Side-chain changes in a minibinder against a PemK/MazF family toxin

A tyrosine on a β-strand, followed closely by an aspartate and a glutamate, was the most distinctive residue of the site examined here. The target was a type II toxin-antitoxin system PemK/MazF family toxin from Streptomycetaceae, possibly a single domain of it, and the binder was a 94-residue minibinder. All structures, and all gains, losses and neutral effects described, were computational estimates rather than measurements.

Target sequence: MSSTAEYIPHRGDIIQARTGGRKDVWVVVSNDIRNAELDSFLAARVLAAGGTSPTRVTTSAADPLSGFISADHIVTIYRDEVDEKIGTLAPDTASALSRALRVAMP

Starting binder sequence: SKEKNEFTIKKALHRVLEALKYVDIDLELINYIEERANEVKDYNPEVYNKLMDFVKIMREIEKMSPKEKKKMAKKALKLFKKAFAGFDLPDFNQ

Predicted complex (target, then binder):
């Protein structure tokens, strides 16, 4: 599957992207309708350290990578900034992230 | 084209916003923003000039200690929001 030319982000996708040249890992958090219609989407940063908190979710063994998803660190990413899709969050992790996003929302 | 230039502006604005908000400022990002500003210089000189002001600010902040970075990034973020108040920026905590 072409990761950049035909990629349409879906909520829960785990991606690598270069937002300003630096390669980082992100989880798509915007809804699928928005993601399909716009050139950009919203994503939460995945960190290597930090632990669990009300706004930070630790991945599980069921997820395609290990890390800490920060609901406090949300950015706009453009489709042409995506290098590849790594996988999709496990359902329990996605549910935990949804709860963390609700806590982080102003 | 007009669409390409507006797209470039939005990317640059989001990256400055992100860098200052999260205090995540490094030389690679600063250079990226400068390149985007240069690409739109003829299209929108006002945006170019404002972006270059923030490139300069961020280069100074990048050299600071972590404590000073946080303090100065917070001040710079307020200036950034004011300088670009008329643009369609990402929604924050209201």
């Amino acid at each position: 599957m072409s990761s950049t030319a035909e990629y349409i982000p879906h909520r829960g996708d785990i991606i690598q992207a270069r937002t300003g040249g630096r390669k980082d890992v992100w989880v798509v958090v915007s809804n699928d309708i928005r993601n399909a219609e716009l050139d950009s989407f919203l994503a939460a940063r995945v960190l290597a350290a930090g632990g669990t908190s009300p706004t930070r979710v630790t991945t599980s063994a069921a997820d395609p990578l290990s890390g800490f998803i920060s609901a406090d660190h949300i950015v706009t990413i453009y489709r042409d900034e995506v290098d590849e899709k790594i996988g999709t969050l496990a359902p329990d992790t996605a549910s935990a992230l949804s709860r963390a996003l609700r806590v982080a929302m102003p | 084209s007009k669409e390409k230039n507006e797209f470039t502006i939005k990317k640059a604005l989001h990256r400055v916003l992100e860098a200052l908000k999260y205090v995540d400022i490094d030389l690679e990002l600063i250079n990226y923003i400068e390149e985007r500003a240069n690409e739109v210089k003829d299209y929108n000189p006002e945006v170019y000039n404002k972006l270059m002001d923030f490139v300069k600010i961020m280069r100074e902040i990048e050299k600071m200690s972590p404590k000073e970075k946080k303090k100065m990034a917070k001040k710079a973020l307020k200036l950034f929001k004011k300088a670009f108040a008329g643009f369609d920026l990402p929604d924050f905590n209201q």

In the starting model, the binder's first helix lay along the target strand running from I74 to that tyrosine, Y78, and reached the acidic D80 and E81 beyond it. The following binder loop and second helix faced the target loop from T19 to R22. Each candidate was made from the current lead, initially the starting design, and compared with it. All changes were in the binder.

1. The first candidate carried R15→L, in the first helix. R15 had rested against target T19, hydrogen-bonded to the backbone of T76 and formed a salt bridge with E81. Placed in the current lead, the change appeared unfavorable to predicted binding and was not kept. The candidate could not be placed on the target with confidence. Leucine offers neither charge nor a side-chain hydrogen bond, so it probably suited this polar spot poorly.

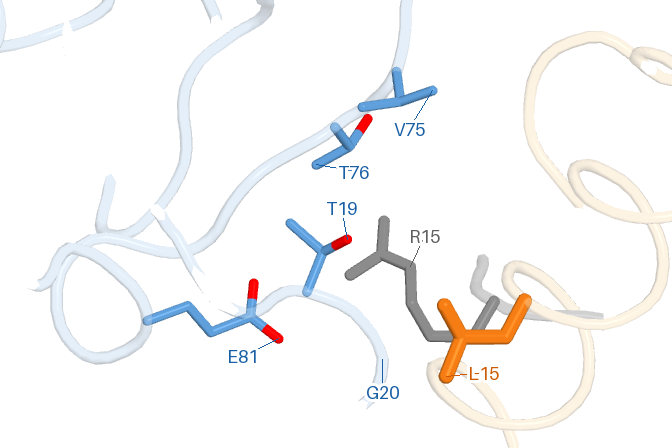
R15→L beside target T19, G20, V75, T76 and E81, with the old side chain in gray, the new one in orange and target residues in blue. Only one of the repeated predictions is pictured each time, with dashes for its possible hydrogen bonds; the text goes by what most predictions agree on, which may be fewer bonds.

2. D26→W replaced an aspartate in the loop after the first helix that had formed a salt bridge with target R22. With this change, predicted binding came out far weaker than for the current lead, which stood. No reliable bound arrangement emerged. The lost charge pair or the bulk of the indole may have been responsible, but there were no contacts from which to judge.

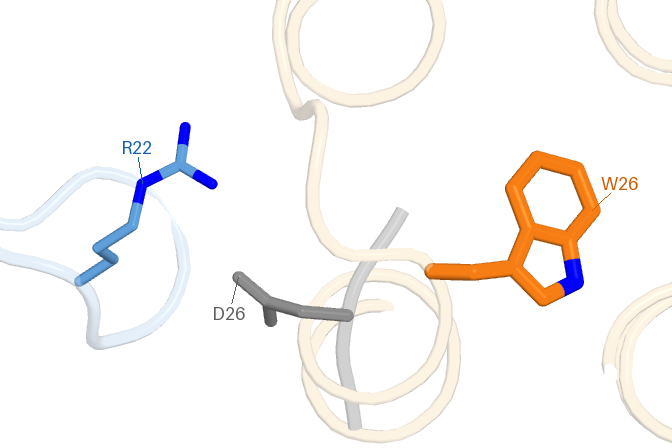
D26→W near target R22, with the candidate overlaid on the earlier design's pose.

3. N5→Y altered a residue early in the first helix that had no lasting contact with the target. Predicted affinity stayed about where it was, and the change was not adopted. The tyrosine likewise found no steady partner, probably because the position lay outside the interface.

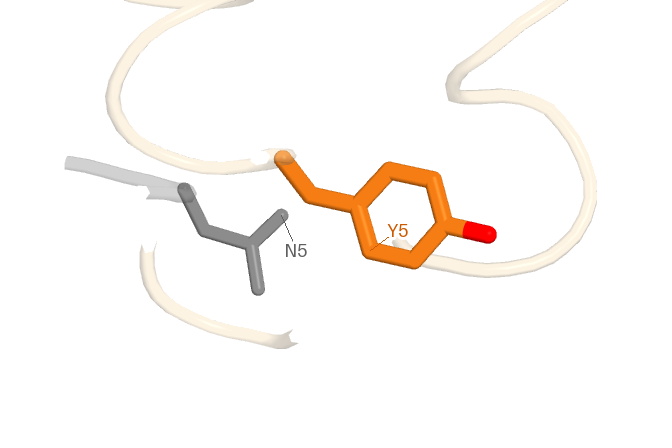
N5→Y, with no target residue near enough to be drawn.

4. F92→W enlarged an aromatic residue in the binder's C-terminal loop that had not engaged the target consistently. The candidate was predicted to be practically indistinguishable from the current lead, so F92 stayed. Tryptophan made no persistent contact either, suggesting that its extra surface went unused.

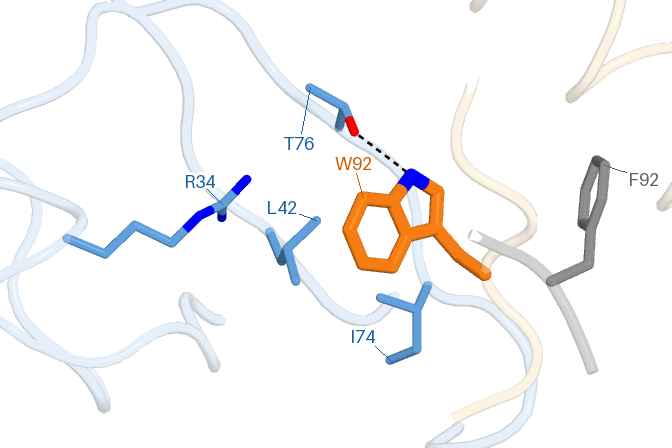
F92→W with target R34, L42, I74 and T76.

5. F7→H changed a first-helix residue that had packed against target D39 and Y78. Its computed effect was to strengthen binding, and the candidate became the current lead. H7 kept the contact with Y78 and, in place of D39, lay against D80 and hydrogen-bonded to it. Binder K11 also gained contact with target E81. A compact ring with polar nitrogens plausibly served both an aromatic neighbor and a carboxylate, whereas phenylalanine could offer the carboxylate no hydrogen bond.

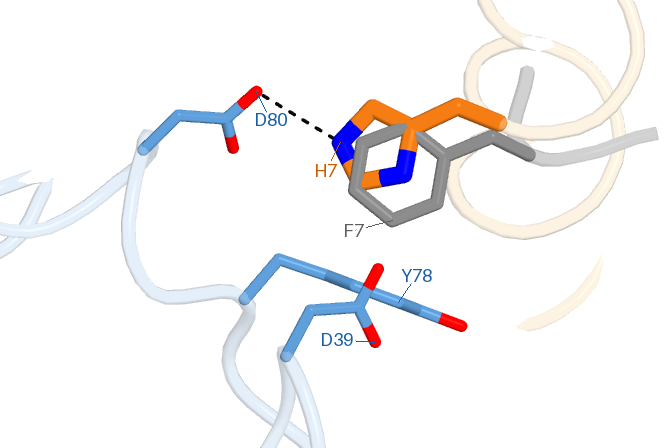
F7→H with target D39, Y78 and D80.

6. E18→D shortened an acidic side chain in the first helix. In the current lead, E18 had touched target V75 and hydrogen-bonded to the backbone of T76. The predicted consequence was strengthened binding, and D18 was carried forward with H7. The aspartate still touched V75 but lacked the hydrogen bond, while binder R15 gained contact with target G20 and binder Y22 with target I74. The shorter side chain may have let the helix settle more snugly against the strand.

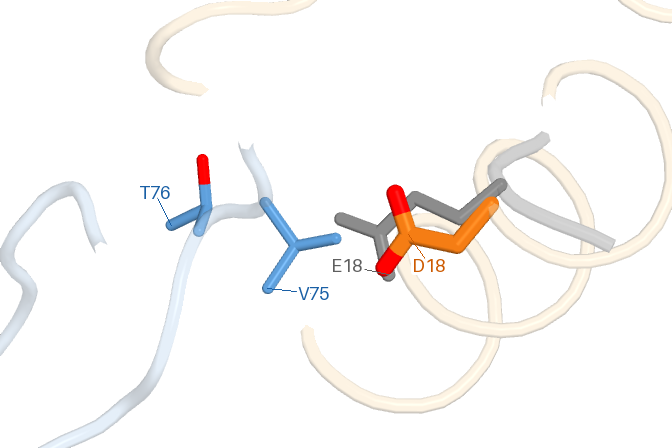
E18→D with target V75 and T76.

7. Y22→R replaced a first-helix tyrosine that had lain across target H73, I74 and V75 and hydrogen-bonded to the I74 backbone. The change seemed unfavorable to modelled binding and was dropped. The new arginine touched H73 and hydrogen-bonded to the backbone of target D72, but left I74 and V75. Binder D24 also lost its salt bridge with target R45. A flexible, charged chain was probably a poor substitute for a ring covering this partly nonpolar stretch.

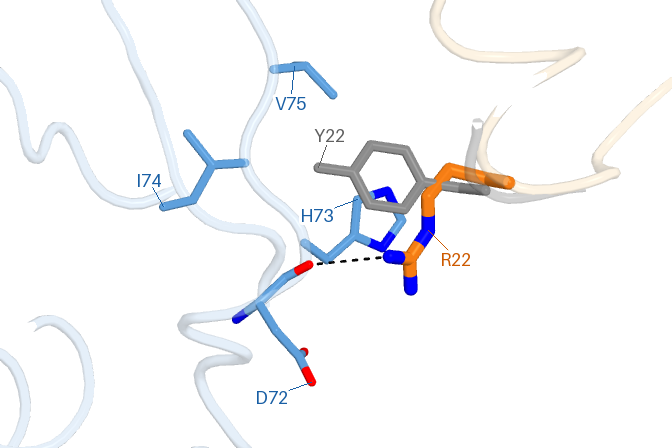
Y22→R with target D72, H73, I74 and V75.

8. K10→L changed a first-helix lysine that had leaned on target Y78. Computed binding came out far weaker than for the current lead, and the lysine was retained. Leucine only grazed Y78, and binder H7 left both Y78 and D80 to hydrogen-bond with target D39. The long lysine chain may therefore have helped to hold the neighboring contacts around the tyrosine in place, a role that a shorter, branched residue could not fill.

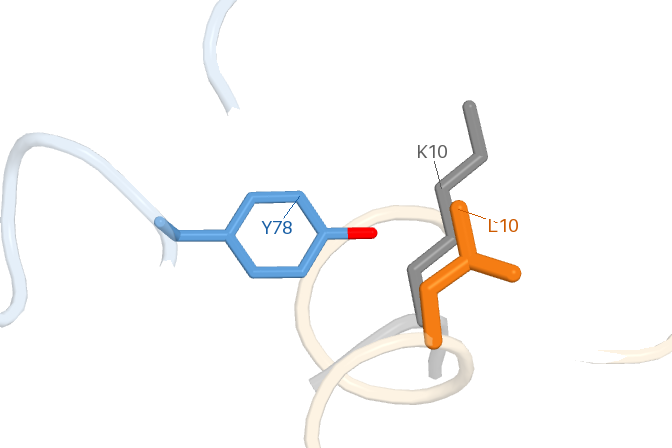
K10→L with target Y78.

9. H7→Y exchanged the histidine that had packed against target Y78 and D80 and hydrogen-bonded to D80. Predicted affinity fell sharply, so H7 remained. Tyrosine reproduced all of those interactions, and the only loss elsewhere was the contact of binder R15 with target G20. The contacts did not explain a drop of this size, although they indicated that a ring and a hydrogen bond to D80 were not sufficient in themselves.

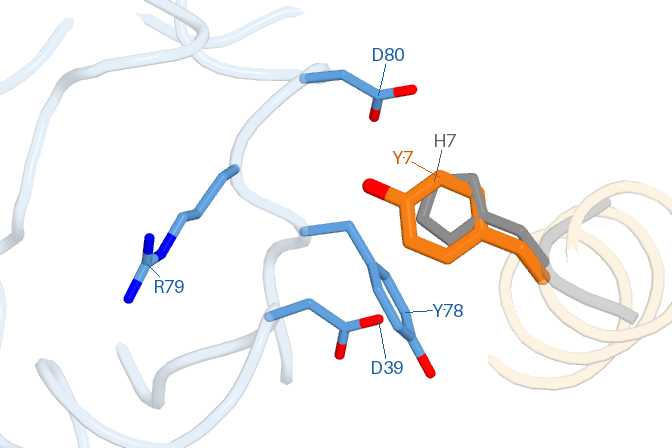
H7→Y with target D39, Y78, R79 and D80.

10. L29→I altered a second-helix residue that had only brushed target T19 and G20. The candidate was predicted to bind about as tightly as the current lead and was not taken forward. Isoleucine made similarly faint contact, now with target G20 and R22, and binder E28 came to rest against R22. Swapping nonpolar residues of equal size at the rim of the interface apparently mattered little.

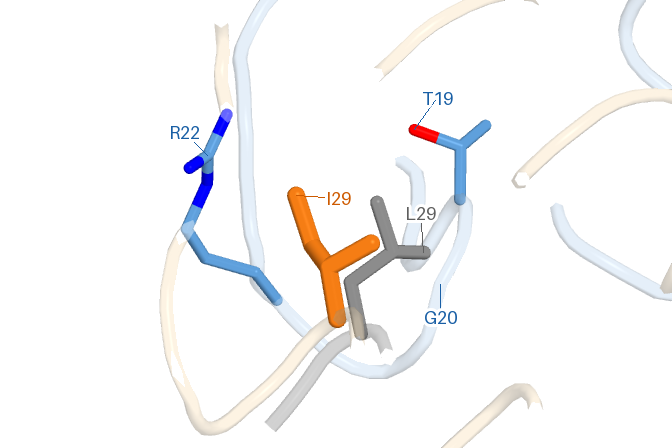
L29→I with target T19, G20 and R22.

11. D24→S removed a loop carboxylate that had formed salt bridges with target R22 and R45. In the computation, this left binding essentially as it was, and the current lead kept D24. Serine had no regular contact with the target. The salt bridges thus seemed to contribute little, as often happens when charged groups are nearly as well satisfied by water.

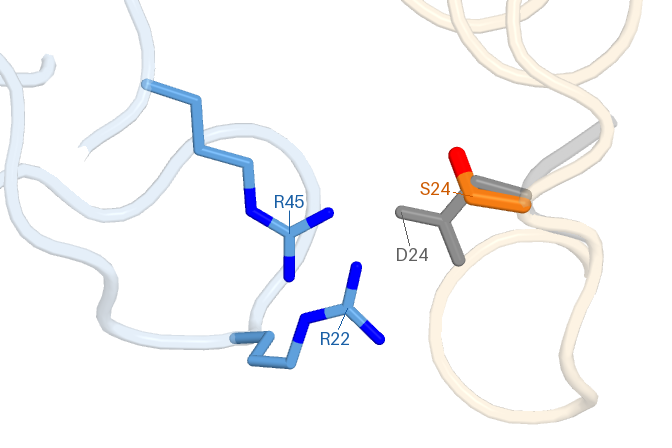
D24→S with target R22 and R45.

12. R15→Y replaced the arginine that, in the current lead, touched target T19 and G20, hydrogen-bonded to the T76 backbone and paired with E81. The predicted consequence was greatly weakened binding, and the change was discarded. Tyrosine lay against T19, G20 and E81 and hydrogen-bonded to E81, but not to T76. Binder L29 gained contact with target R22, whereas binder K10 and H14 stopped packing on target Y78 and binder E28 left target G21. Accommodating the long, rigid side chain may have shifted the helix away from Y78.

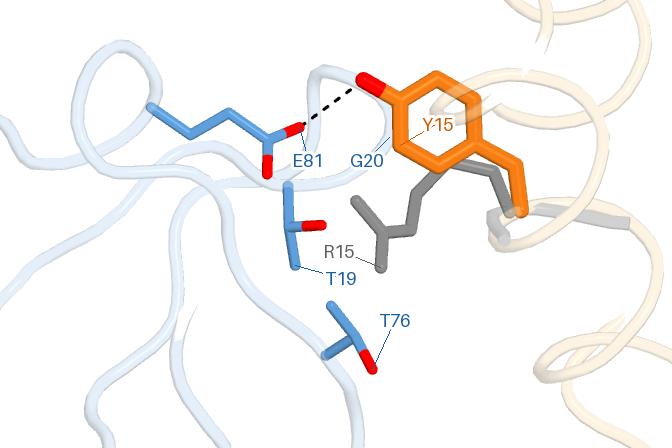
R15→Y with target T19, G20, T76 and E81.

13. H14→R and Y22→L were made together in the first helix. H14 had packed against target T76 and Y78 and hydrogen-bonded to Y78, while Y22 had covered target H73 to V75 and bonded to the I74 backbone. The pair appeared strongly unfavorable to predicted binding, and neither change was kept. R14 preserved the packing without the hydrogen bond, and L22 reached only H73. Binder K10 gained a salt bridge with target D39, but binder H7, E28 and D91 lost packing with target D80, G21 and L42, respectively. A looser hold along the strand was a likely cause, though it could not be assigned to either change alone.

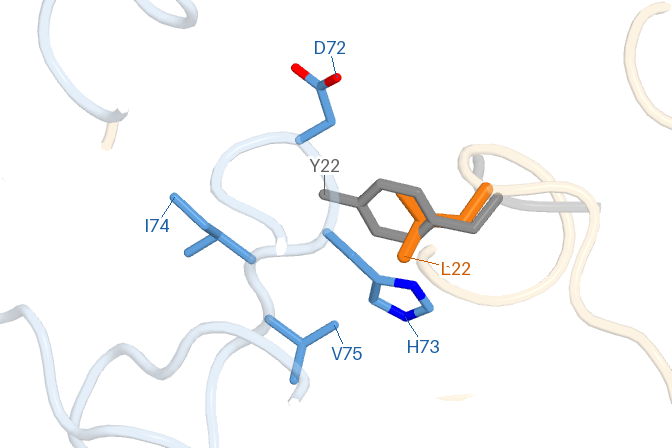
Y22→L with target D72, H73, I74 and V75.

14. H7→S put a small polar residue in place of the ring that had contacted target Y78 and hydrogen-bonded to D80. Modelled binding came out weaker than for the current lead, which was unchanged. Serine made no stable contact, and binder E28 lost touch with target G21. The side chain was presumably too short to reach either partner of the histidine.

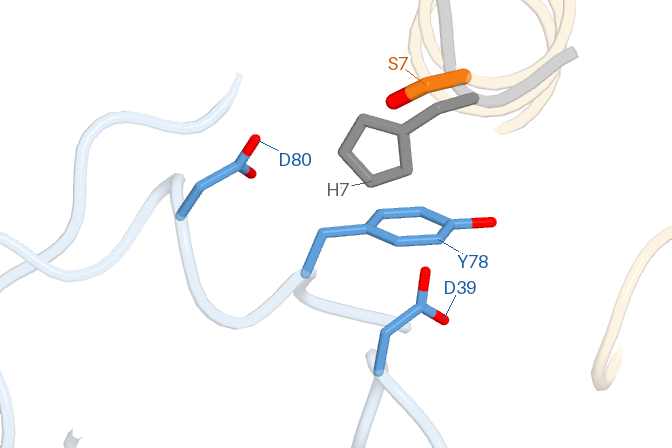
H7→S with target D39, Y78 and D80.

15. R15→N shortened the residue that had spanned target T19, G20, the T76 backbone and E81. Predicted affinity decreased greatly, and R15 was retained. Asparagine formed only a hydrogen bond to the backbone of target G20. Polarity alone seemed insufficient here, perhaps because the small amide neither packed against T19 nor reached E81.

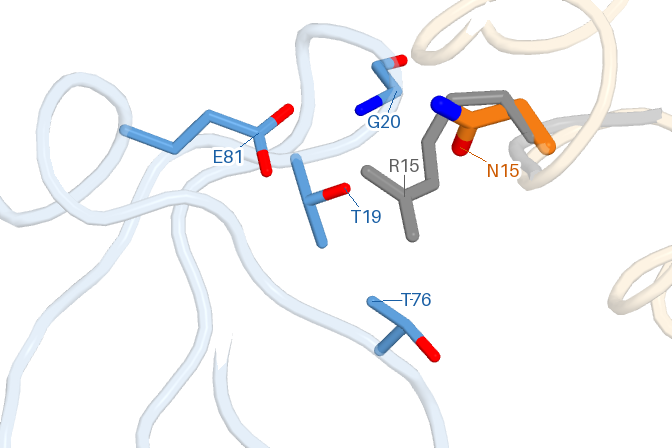
R15→N with target T19, G20, T76 and E81.

16. H7→F restored the starting residue, now alongside D18, in place of the histidine that had engaged target Y78 and D80. The candidate was predicted to bind far more loosely than the current lead and was set aside. Phenylalanine returned to target D39 and Y78 with no bond to D80, and binder Y22 lost contact with target V75. The result agreed with candidate 5, supporting a preference for histidine with either acidic residue at position 18.

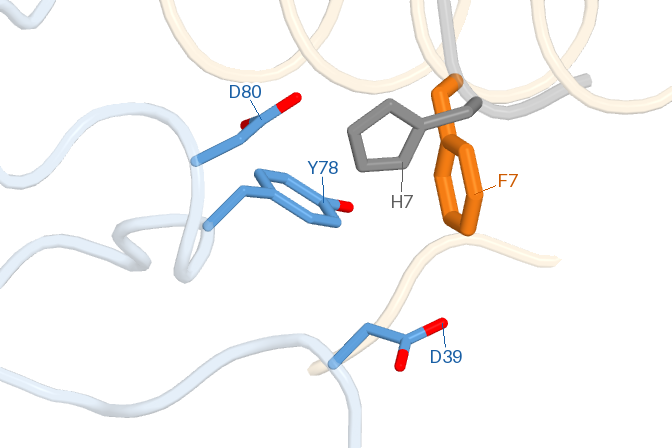
H7→F with target D39, Y78 and D80.

17. R15→H and D26→Y were combined. R15 had touched target T19 and G20, bonded to the T76 backbone and paired with E81, and D26 had formed a salt bridge with target R22. Together the changes strengthened predicted binding, and both entered the current lead. H15 packed against T19 and E81, hydrogen-bonding to the backbone of the former and to the latter, while Y26 lay against R22. Binder D18 gained a hydrogen bond to the target T76 backbone, binder D91 lost one to T76, and binder P90 met target L38. Histidine may have bridged T19 and E81 without the length of tyrosine, and Y26 may have offered the arginine a cation–π partner, although tryptophan there had fared poorly. Neither change was tested alone, so the credit belonged to the pair.

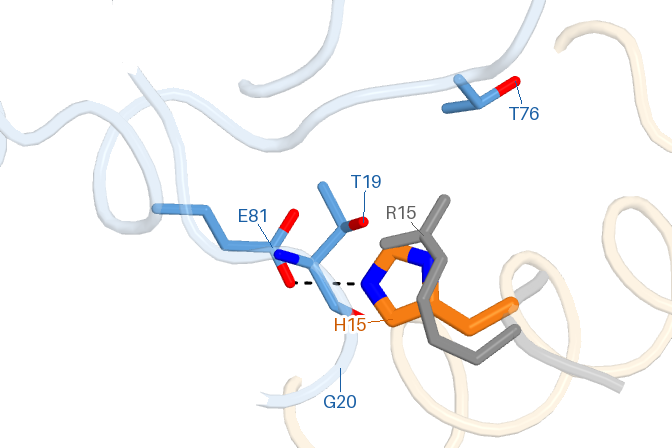
R15→H with target T19, G20, T76 and E81.

18. H7→N substituted an amide for the ring that had lain against target Y78 and D80 and bonded to D80. The predicted consequence was much weaker binding, so H7 was kept. Asparagine hydrogen-bonded to target D39 instead. Binder Y32 gained contact with target T19 and a hydrogen bond to E81, but binder K10 left Y78, H15 lost its bond to the T19 backbone and P90 left L38. Asparagine can mimic some of histidine's hydrogen bonding, but it apparently could not maintain the fit beside Y78.

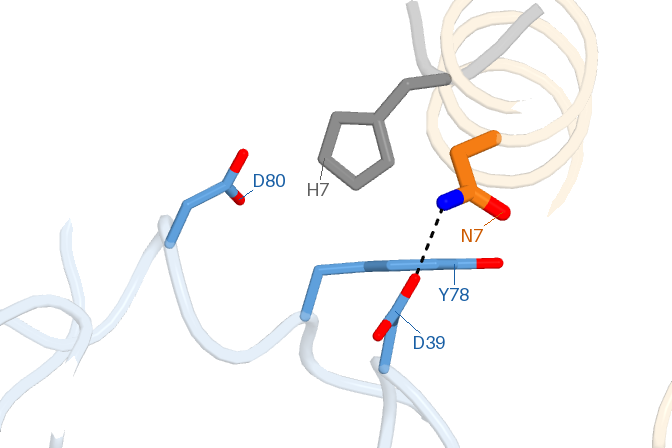
H7→N with target D39, Y78 and D80.

19. E28→T and L29→Y changed adjacent residues of the second helix. E28 had rested on target G21, and L29 had made only glancing contact with target T19 and G20. The pair seemed highly unfavorable to computed binding and was not adopted. T28 scarcely reached target R22, whereas Y29 packed against T19, G20 and R22, and binder H15 lost its hydrogen bond to the T19 backbone. The tyrosine may have crowded the target loop, or the loss of the glutamate may have mattered; the two effects were not separable.

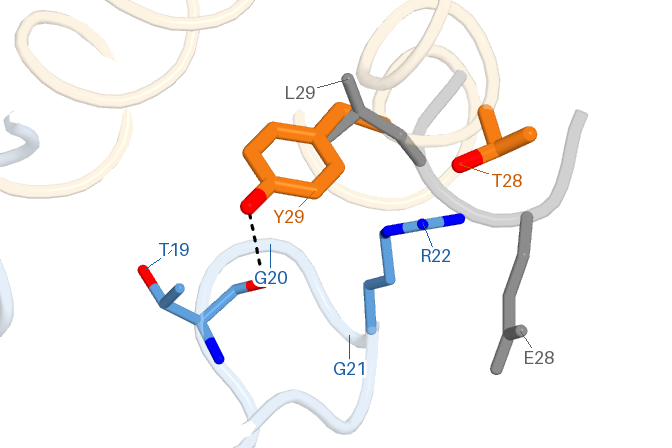
E28→T and L29→Y with target T19, G20, G21 and R22.

The best design overall was candidate 17, which carried F7→H, R15→H, E18→D and D26→Y. It was predicted to bind far better than the starting design, and its interface was modelled with confidence.

Final binder sequence: SKEKNEHTIKKALHHVLDALKYVDIYLELINYIEERANEVKDYNPEVYNKLMDFVKIMREIEKMSPKEKKKMAKKALKLFKKAFAGFDLPDFNQ

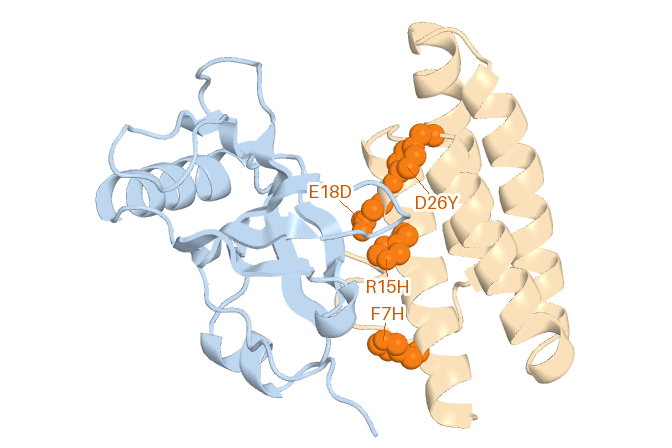
The whole final complex, with the target in pale blue, the binder in pale orange and the side chains that differ from the start as orange spheres.

The predictions favored a binder whose first helix followed the target strand and surrounded Y78 with H7, K10, K11 and H14, with K11 also pairing with target D80. Position 7 called specifically for histidine, touching Y78 and hydrogen-bonding to D80; phenylalanine, tyrosine, serine and asparagine all did less well. Lysine was preferred to leucine at position 10. Position 15 suited a polar side chain able to link target T19 and E81 without disturbing the contacts at Y78: arginine, or histidine accompanied by Y26 against target R22. Further along, the models favored the shorter acid, D18, beside target V75 and T76, and tyrosine at position 22 over target H73 to V75.

The changes tried at binder positions 5 and 92, the loss of charge at 24 and isoleucine at 29 made little predicted difference. The predictions argued against leucine, asparagine or tyrosine at 15, arginine at 22, tryptophan at 26, and the pairs R14 with L22 and T28 with Y29. Added bulk or nonpolar surface was not favored in itself, and the models preferred side chains sized to meet the target's polar groups while preserving the packing around Y78.